The target is thiamine phosphate synthase from Bacillota.

Target sequence: MLYLITNRHLIKRGDIYSVVSEAYRGGVDAVILREKDLSYNELLPIALKLNNITHQYGKKLIINSCFKTAQKIKADFFHIGYEDYLKQKLNLNNMPYGMSVHNIKEAVYAEQRHAQYVLASHIYPTKCKQGLKPKGLELIKAIKTQVKIPIIALGGISEKNIAKVIQAGAYGVAVMSAIMGSLNPYLSAKYLKQSMFK

Starting minibinder: NPEKLTPGELSARIAANRGQIPAAAALGLEAQFDLLMDTQFALDDNGGTAERLKSFYADLAKYIAPEDKAIMEEMYERMLERFE

Predicted structure:
Amino acid sequence: MLYLITNRHLIKRGDIYSVVSEAYRGGVDAVILREKDLSYNELLPIALKLNNITHQYGKKLIINSCFKTAQKIKADFFHIGYEDYLKQKLNLNNMPYGMSVHNIKEAVYAEQRHAQYVLASHIYPTKCKQGLKPKGLELIKAIKTQVKIPIIALGGISEKNIAKVIQAGAYGVAVMSAIMGSLNPYLSAKYLKQSMFK
Amino acid sequence: NPEKLTPGELSARIAANRGQIPAAAALGLEAQFDLLMDTQFALDDNGGTAERLKSFYADLAKYIAPEDKAIMEEMYERMLERFE
Repeated sequence: MLYLITNRHLIKRGDIYSVVSEAYRGGVDAVILREKDLSYNELLPIALKLNNITHQYGKKLIINSCFKTAQKIKADFFHIGYEDYLKQKLNLNNMPYGMSVHNIKEAVYAEQRHAQYVLASHIYPTKCKQGLKPKGLELIKAIKTQVKIPIIALGGISEKNIAKVIQAGAYGVAVMSAIMGSLNPYLSAKYLKQSMFK
Repeated sequence: NPEKLTPGELSARIAANRGQIPAAAALGLEAQFDLLMDTQFALDDNGGTAERLKSFYADLAKYIAPEDKAIMEEMYERMLERFE
């Protein structure tokens, strides 16, 4: 599974709708709509249009953080961080959801609360590109031994390292800048998707 | 890896892919990308070098449409990172 996390500020060409459409055509399986600076009133029209595009491609749309938006559009999934989950005390019984986690304890908790997946981050910290060892692969392996729900890996994942992330036990990967900031989101998604199976 | 190509077999595969460039150019950007990626993977699997990828891309680039050059250069540079 290949996930795209949005950030419209990274877009070099087109808009969020064209980038997401091209990403789906290239092989992205799900989009996490994450636009942290938008209010509900600003996010909702974007979420409605992306939901329509997503379903035209037979893909999944996930709404990050704004539960009201997720409910209003009847999103495929909701997404929330571990800390926000503890603070907001949302009733998620009728909303499939995933949780962002940073360690085994949080991943076990997410499974106990019936999360459908965990988003484990960051696998390759920013300093990893400077020759530091990627300790995040050991996090994937450790979580895999403790939970049965899918693990989606996030952080510094590229065509160069994506196969190692899958081999460590990740069900899928999430990327942001590799597609959102690309001159051709279709080709970038296609290359990432094919590199997963190398 | 018992599936790895010998040096001669690798050279023959690269030459065959070069022979496909005119056909890929007739089909457009997606076929040109697929050919570049197939060549990159053959190099990865057999201990190829950045110099082999650079040489292949120099031949492919002669056929890339002007409007597609920036896109293909971005993809080529990302592929090249596997060797550097």

Every structure and binding outcome described here is a computational prediction, not a measurement.

## Trial 1: Positions 23, 75 and 81

Q: What does A23R+M75F+E81R do to the starting binder?

A: It is predicted to diminish binding sharply. Of the replaced residues, only Met75 has substantial contacts, resting against target Leu187 and Ser188. The variant has no reliable placement on the target, so the contacts cannot tell us which mutation is responsible.

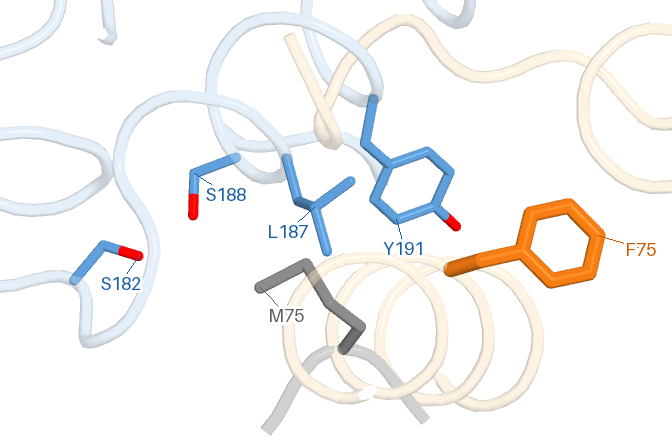
M75F is overlaid on the earlier pose near target Leu187 and Ser188, with the old side chain gray, the new one orange and target residues blue. Dashes in these pictures mark polar contacts in a single prediction; the discussion ignores those that don't recur across predictions.

## Trial 2: Positions 30, 44 and 75

Q: How does E30A+D44N+M75K compare with the start?

A: It underperforms badly in silico, and its binding mode is uncertain. Binder Glu30 originally forms a salt bridge with target Arg25 and a hydrogen bond with target Tyr186, which alanine's side chain cannot do. Bringing binder Lys75's charge toward the target's nonpolar Leu187 may also be costly.

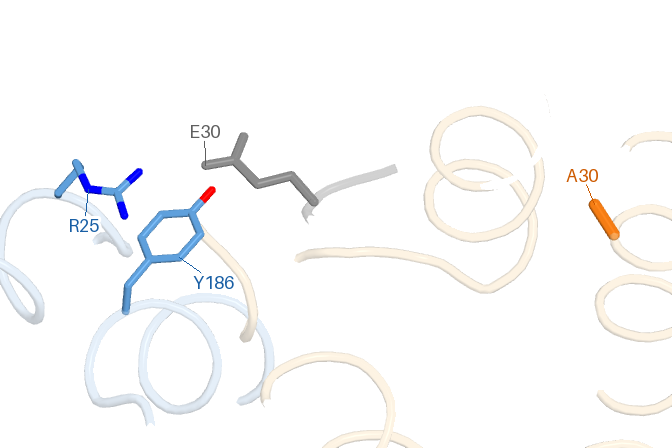
E30A is overlaid on the earlier pose beside target Arg25 and Tyr186.

## Trial 3: Positions 33, 71 and 75

Q: What happens with F33L+I71S+M75Q?

A: Predicted binding is greatly diminished. The original side chains cover a target patch that includes Leu183, Leu187 and Tyr191. Smaller or more polar replacements plausibly cover it less well, though no dependable complex emerges to confirm this.

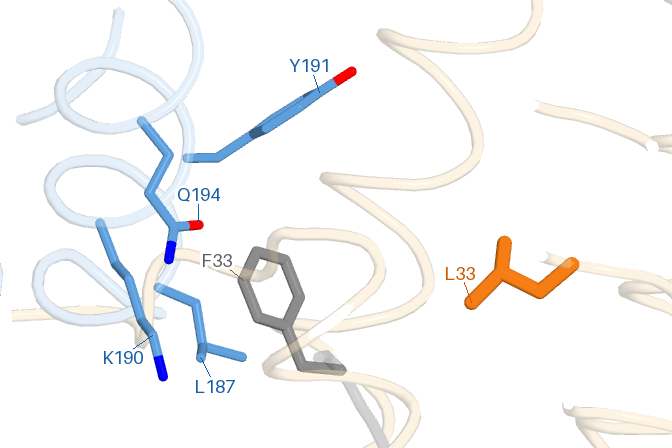
F33L is overlaid on the earlier pose near target Leu187, Lys190 and Tyr191.

## Trial 4: Position 70

Q: How does the single mutation A70T fare?

A: It underperforms the start by a wide margin in silico. Binder Ala70, on helix 4, only grazes target Arg13 and Leu183. Branched threonine might crowd this edge or suit the helix less well, but the variant's placement is too uncertain to say.

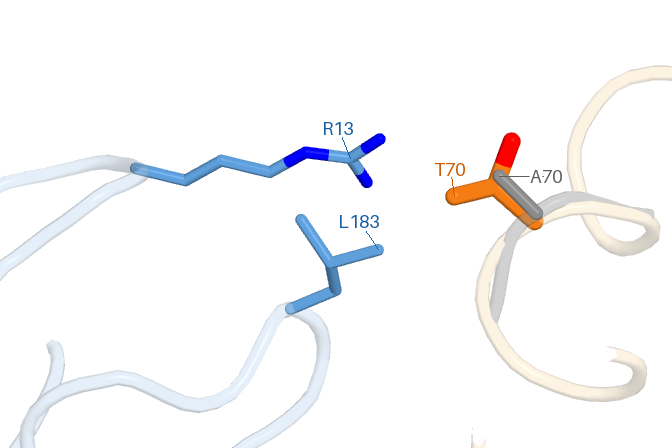
A70T is overlaid on the earlier pose beside target Arg13 and Leu183.

## Trial 5: Positions 40, 82 and 84

Q: What is the effect of Q40V+R82H+E84D?

A: It is predicted to boost binding greatly and becomes the running best. Binder Gln40's hydrogen bond to target Tyr191 gives way to a faint touch from valine. Binder Arg82 bonds to the backbone of target Glu159 and leans on the neighbouring Lys160, whereas histidine simply rests against Glu159. The binder's new Asp84 brushes target Lys160.

These contacts do not readily explain the gain, and no single mutation can take the credit.

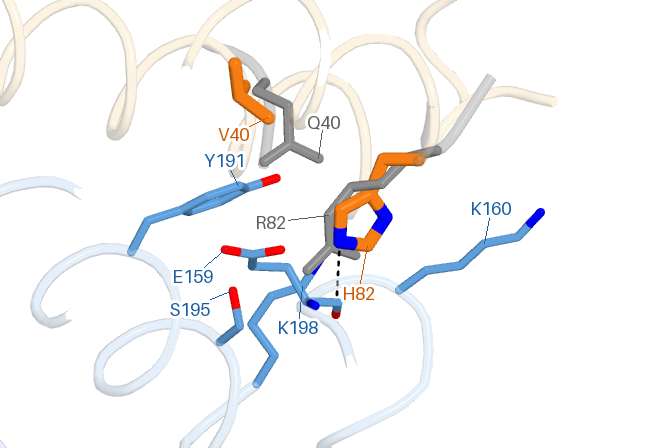
R82H and Q40V are shown with target Glu159, Lys160 and Tyr191.

## Trial 6: Positions 33, 41 and 71

Q: How does F33L+F41H+I71M compare with the new running best?

A: It underperforms heavily in silico. Binder Phe41 spans target Tyr191, Gln194 and Lys198, while histidine keeps only Lys198. Binder Leu33 retains its predecessor's partners and Met71 adds target Leu187, but binder Met37 loses target Lys190 and Gln194. Poorer packing along binder helix 2 may be the cause.

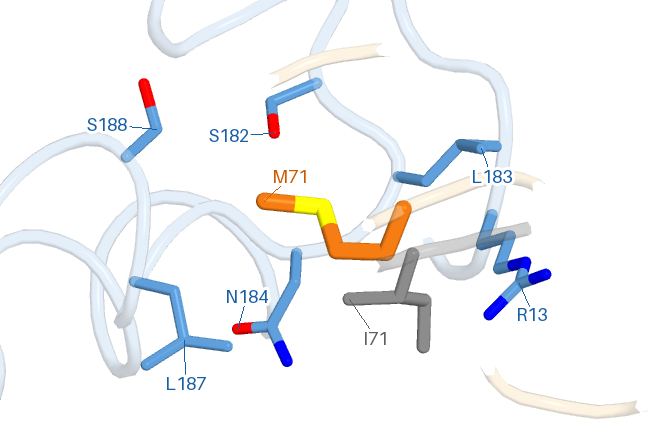
I71M is shown with target Leu183, Asn184 and Leu187.

## Trial 7: Positions 30, 79 and 82

Q: What comes of E30L+M79Y+H82K?

A: The combination is predicted to diminish binding severely, leaving no trustworthy bound arrangement. Leucine cannot keep binder Glu30's salt bridge to target Arg25, and tyrosine may be too bulky where binder Met79 meets target Tyr191. Neither effect is separable from that of H82K.

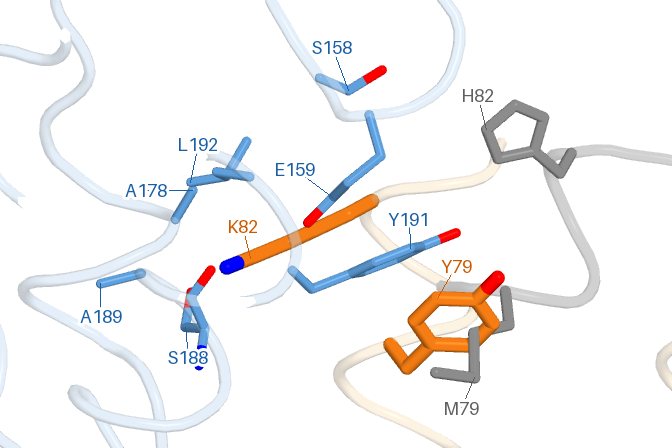
H82K and M79Y are overlaid on the earlier pose near target Glu159, Ser188 and Tyr191.

## Trial 8: Positions 33, 41 and 45

Q: Where does F33M+F41D+D45E land?

A: It falls far short of the running best in silico. Binder Asp41 trades broad aromatic packing for a salt bridge with target Lys198, while binder positions 44 and 45 lose theirs to that lysine. Binder Met33 keeps target Tyr191 but loses Leu187. The new charge pair seems a poor substitute for the lost contacts.

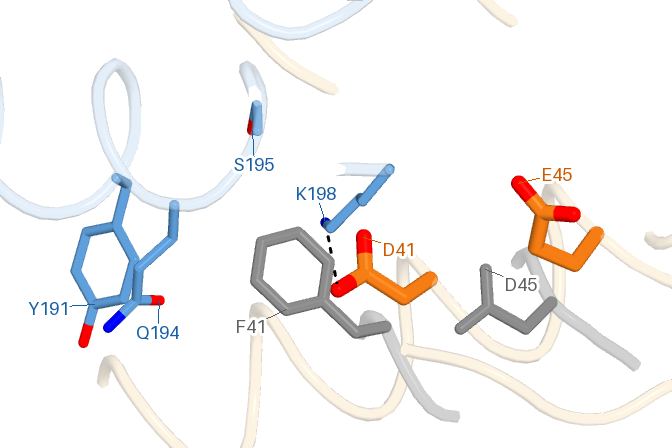
F41D and D45E are shown with target Tyr191, Gln194 and Lys198.

## Trial 9: Position 33

Q: What does F33L do by itself?

A: It is predicted to diminish binding, though less than the combinations containing it. Leucine still meets target Leu187 and Tyr191, but contacts change around it. Binder Met37 loses target Lys190 and Gln194, and binder Phe41 loses target Tyr191, which now hydrogen-bonds to binder Asp34. The larger Phe33 ring may help seat the binder's helix 2.

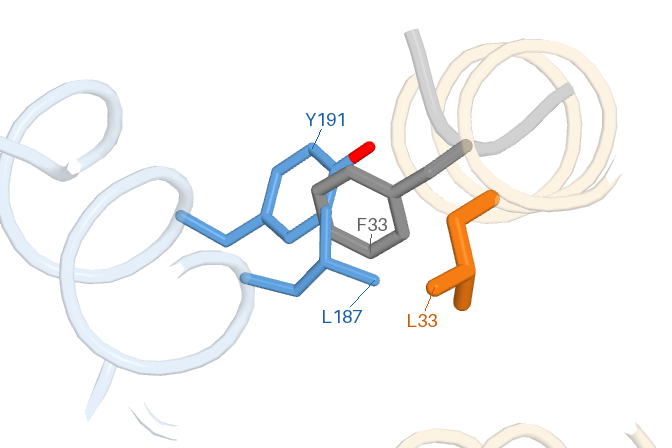
F33L is shown with target Leu187 and Tyr191.

## Trial 10: Positions 29, 40 and 41

Q: How does the binder respond to L29Q+V40T+F41P?

A: It underperforms markedly in silico. Binder Gln29 keeps contact with target Leu187 and adds a hydrogen bond to target Asn184, but binder Thr40 and Pro41 make no lasting contact. Proline removes the aromatic packing and, lacking a backbone NH, may also distort helix 2.

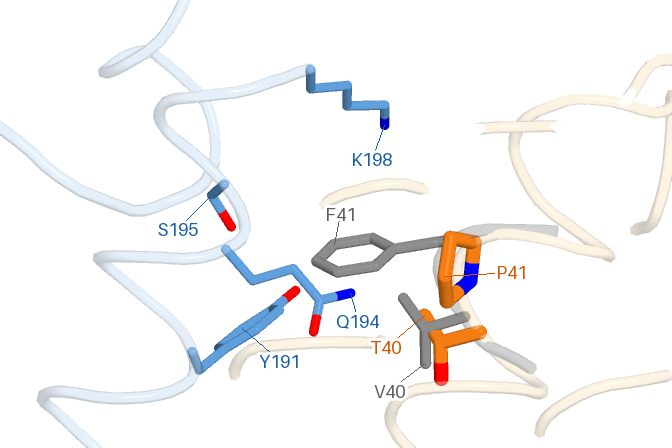
F41P and V40T are shown with target Tyr191, Gln194 and Lys198.

## Trial 11: Positions 41, 74 and 82

Q: What follows from F41L+E74L+H82N?

A: Predicted binding diminishes steeply, and the docking is unresolved. Binder Glu74 hydrogen-bonds to target Ser182 and the backbone of target Leu183, a job leucine's side chain cannot do. The binder also gives up its Phe41 and His82 rings, so the cause could be shared.

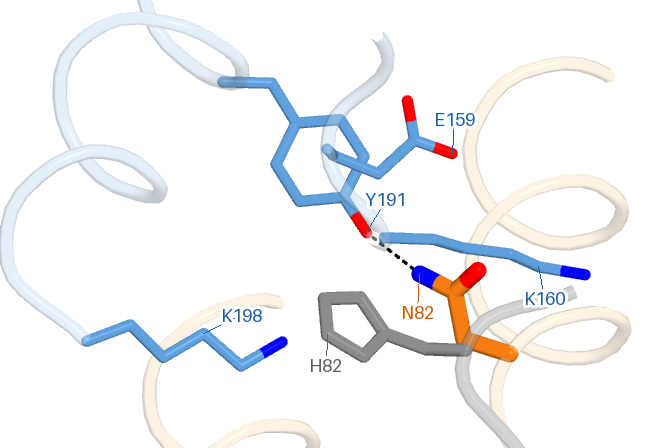
H82N is shown with target Glu159, Lys160 and Tyr191.

## Trial 12: Position 78

Q: What does the charge reversal R78E do?

A: It is predicted to diminish binding strongly. Binder Arg78 makes a salt bridge with target Glu159 and hydrogen-bonds to the target's Ser188 and Ala178 backbone. Glutamate loses these links and sits near the equally negative Glu159, probably repelling it. Binder Glu74 also loses its hold on target Ser182.

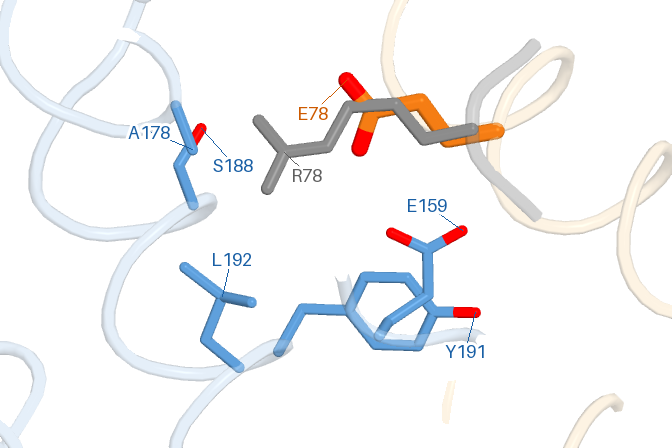
R78E is shown with target Glu159, Ala178 and Ser188.

## Trial 13: Positions 30, 75 and 81

Q: How does E30D+M75S+E81S perform?

A: In silico, it greatly underperforms the running best. The shorter binder Asp30 stays against target Tyr186 but loses the salt bridge to target Arg25. Binder Ser75 loses methionine's packing against target Leu187, Ser188 and Tyr191. New polar contacts elsewhere, including binder Glu74 with target Lys12, apparently do not compensate.

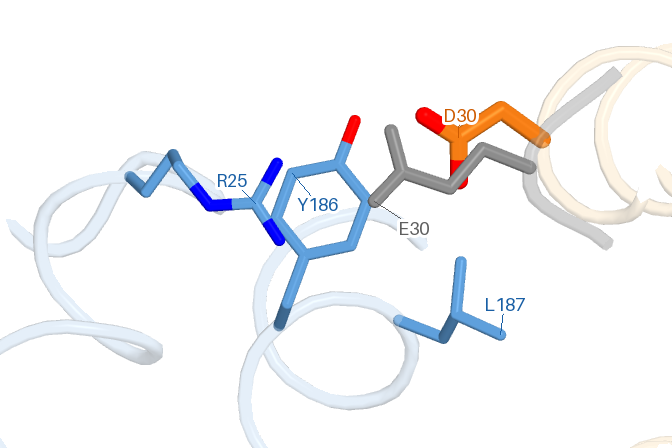
E30D is shown with target Arg25, Tyr186 and Leu187.

## Trial 14: Position 39

Q: What is the result of T39V?

A: It outperforms the running best in silico and is carried forward. Neither side chain steadily touches the target, so swapping a hydroxyl for a methyl probably acts indirectly, perhaps through the binder's own packing. Binder Asn1 gains a backbone hydrogen bond with target Phe197, and binder Phe41 reaches target Ser195. Some contacts disappear, including that of binder Met75 with target Leu187.

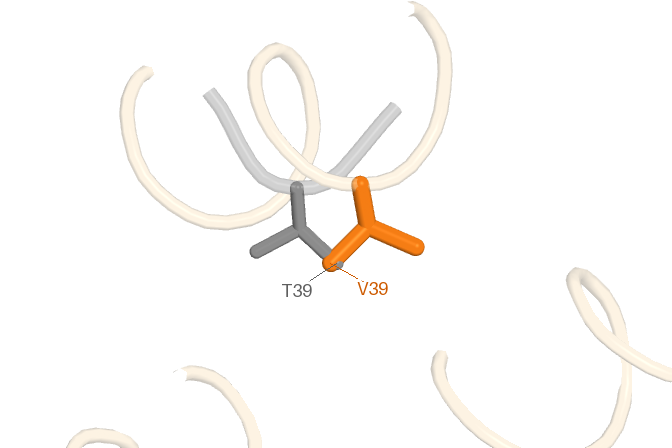
T39V is shown with no target residue close enough to draw.

## Trial 15: Positions 53, 75 and 82

Q: What does L53F+M75F+H82R bring?

A: It is predicted to boost binding, and all three mutations are kept. Binder Phe75 lies against target Leu187 and Ser188, where methionine meets Ser188 and Tyr191. The restored binder Arg82 keeps histidine's hydrogen bond to target Tyr191 and adds bonds to the target's Ser195 and Glu159 backbone. Binder Phe53, on helix 3, has no steady target partner.

M75F also appears in the unsuccessful first trial, and Arg82 is removed in the successful fifth. A combination's outcome is therefore no verdict on each member.

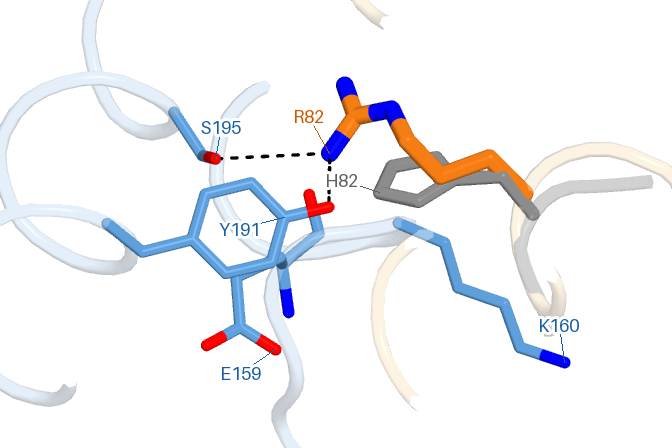
H82R is shown with target Glu159, Tyr191 and Ser195.

## Trial 16: Position 71

Q: How does I71T compare with the running best?

A: Predicted binding is essentially unchanged, and the binder keeps Ile71. Threonine preserves the contact with target Asn184 and adds a hydrogen bond to target Arg13. That bond may only repay the cost of taking polar groups out of water.

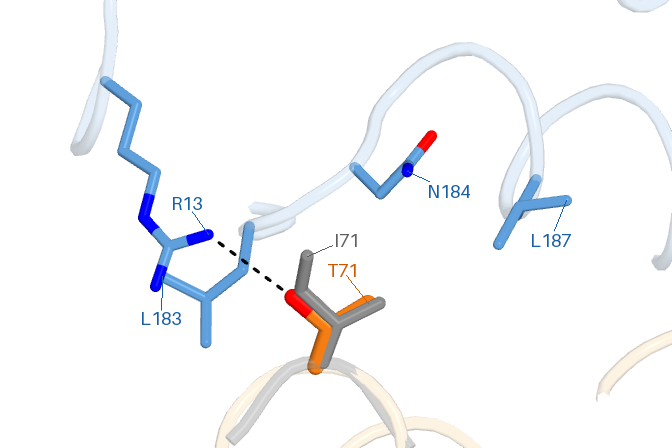
I71T is shown with target Arg13 and Asn184.

## The overall best

The design from trial 15 is the best, far outperforming the start in silico with a confidently modelled interface. Its net mutations are T39V+Q40V+L53F+M75F+E84D.

Final sequence: NPEKLTPGELSARIAANRGQIPAAAALGLEAQFDLLMDVVFALDDNGGTAERFKSFYADLAKYIAPEDKAIMEEFYERMLERFD

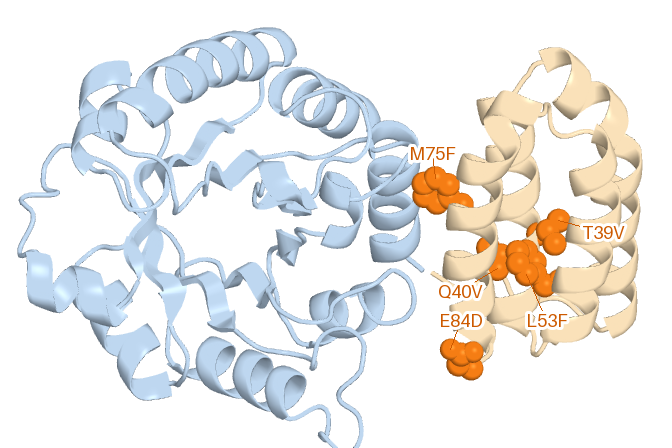
The final complex shows the target in pale blue and the binder in pale orange, with side chains that differ from the start as orange spheres.

## What this target wants

The predictions favor large nonpolar side chains over target Leu187 and Tyr191, supplied by binder Leu29, Phe33, Met37 and Phe41 on helix 2 and Phe75 and Met79 on helix 4. Phenylalanine beats leucine at binder position 33 in a direct comparison. Support for phenylalanine at 41, and methionine or phenylalanine at 75, comes only from combined mutations.

Around that patch, they favor matched polar partners, most clearly binder Arg78 facing target Glu159. In the best design, binder Glu74 bonds to target Ser182, binder Glu30 and Asp34 pair with target Lys190, and binder Asp45 pairs with target Lys198. Binder position 82 accommodates arginine or histidine, 71 accepts isoleucine or threonine, and 39 prefers valine to threonine despite lying off the interface.

The predictions argue against a negative charge at binder position 78, threonine at 70 and leucine at 33. More tentatively, they disfavor small or polar residues at 41 and 75, proline in helix 2, and replacing the binder's glutamates at 30 and 74.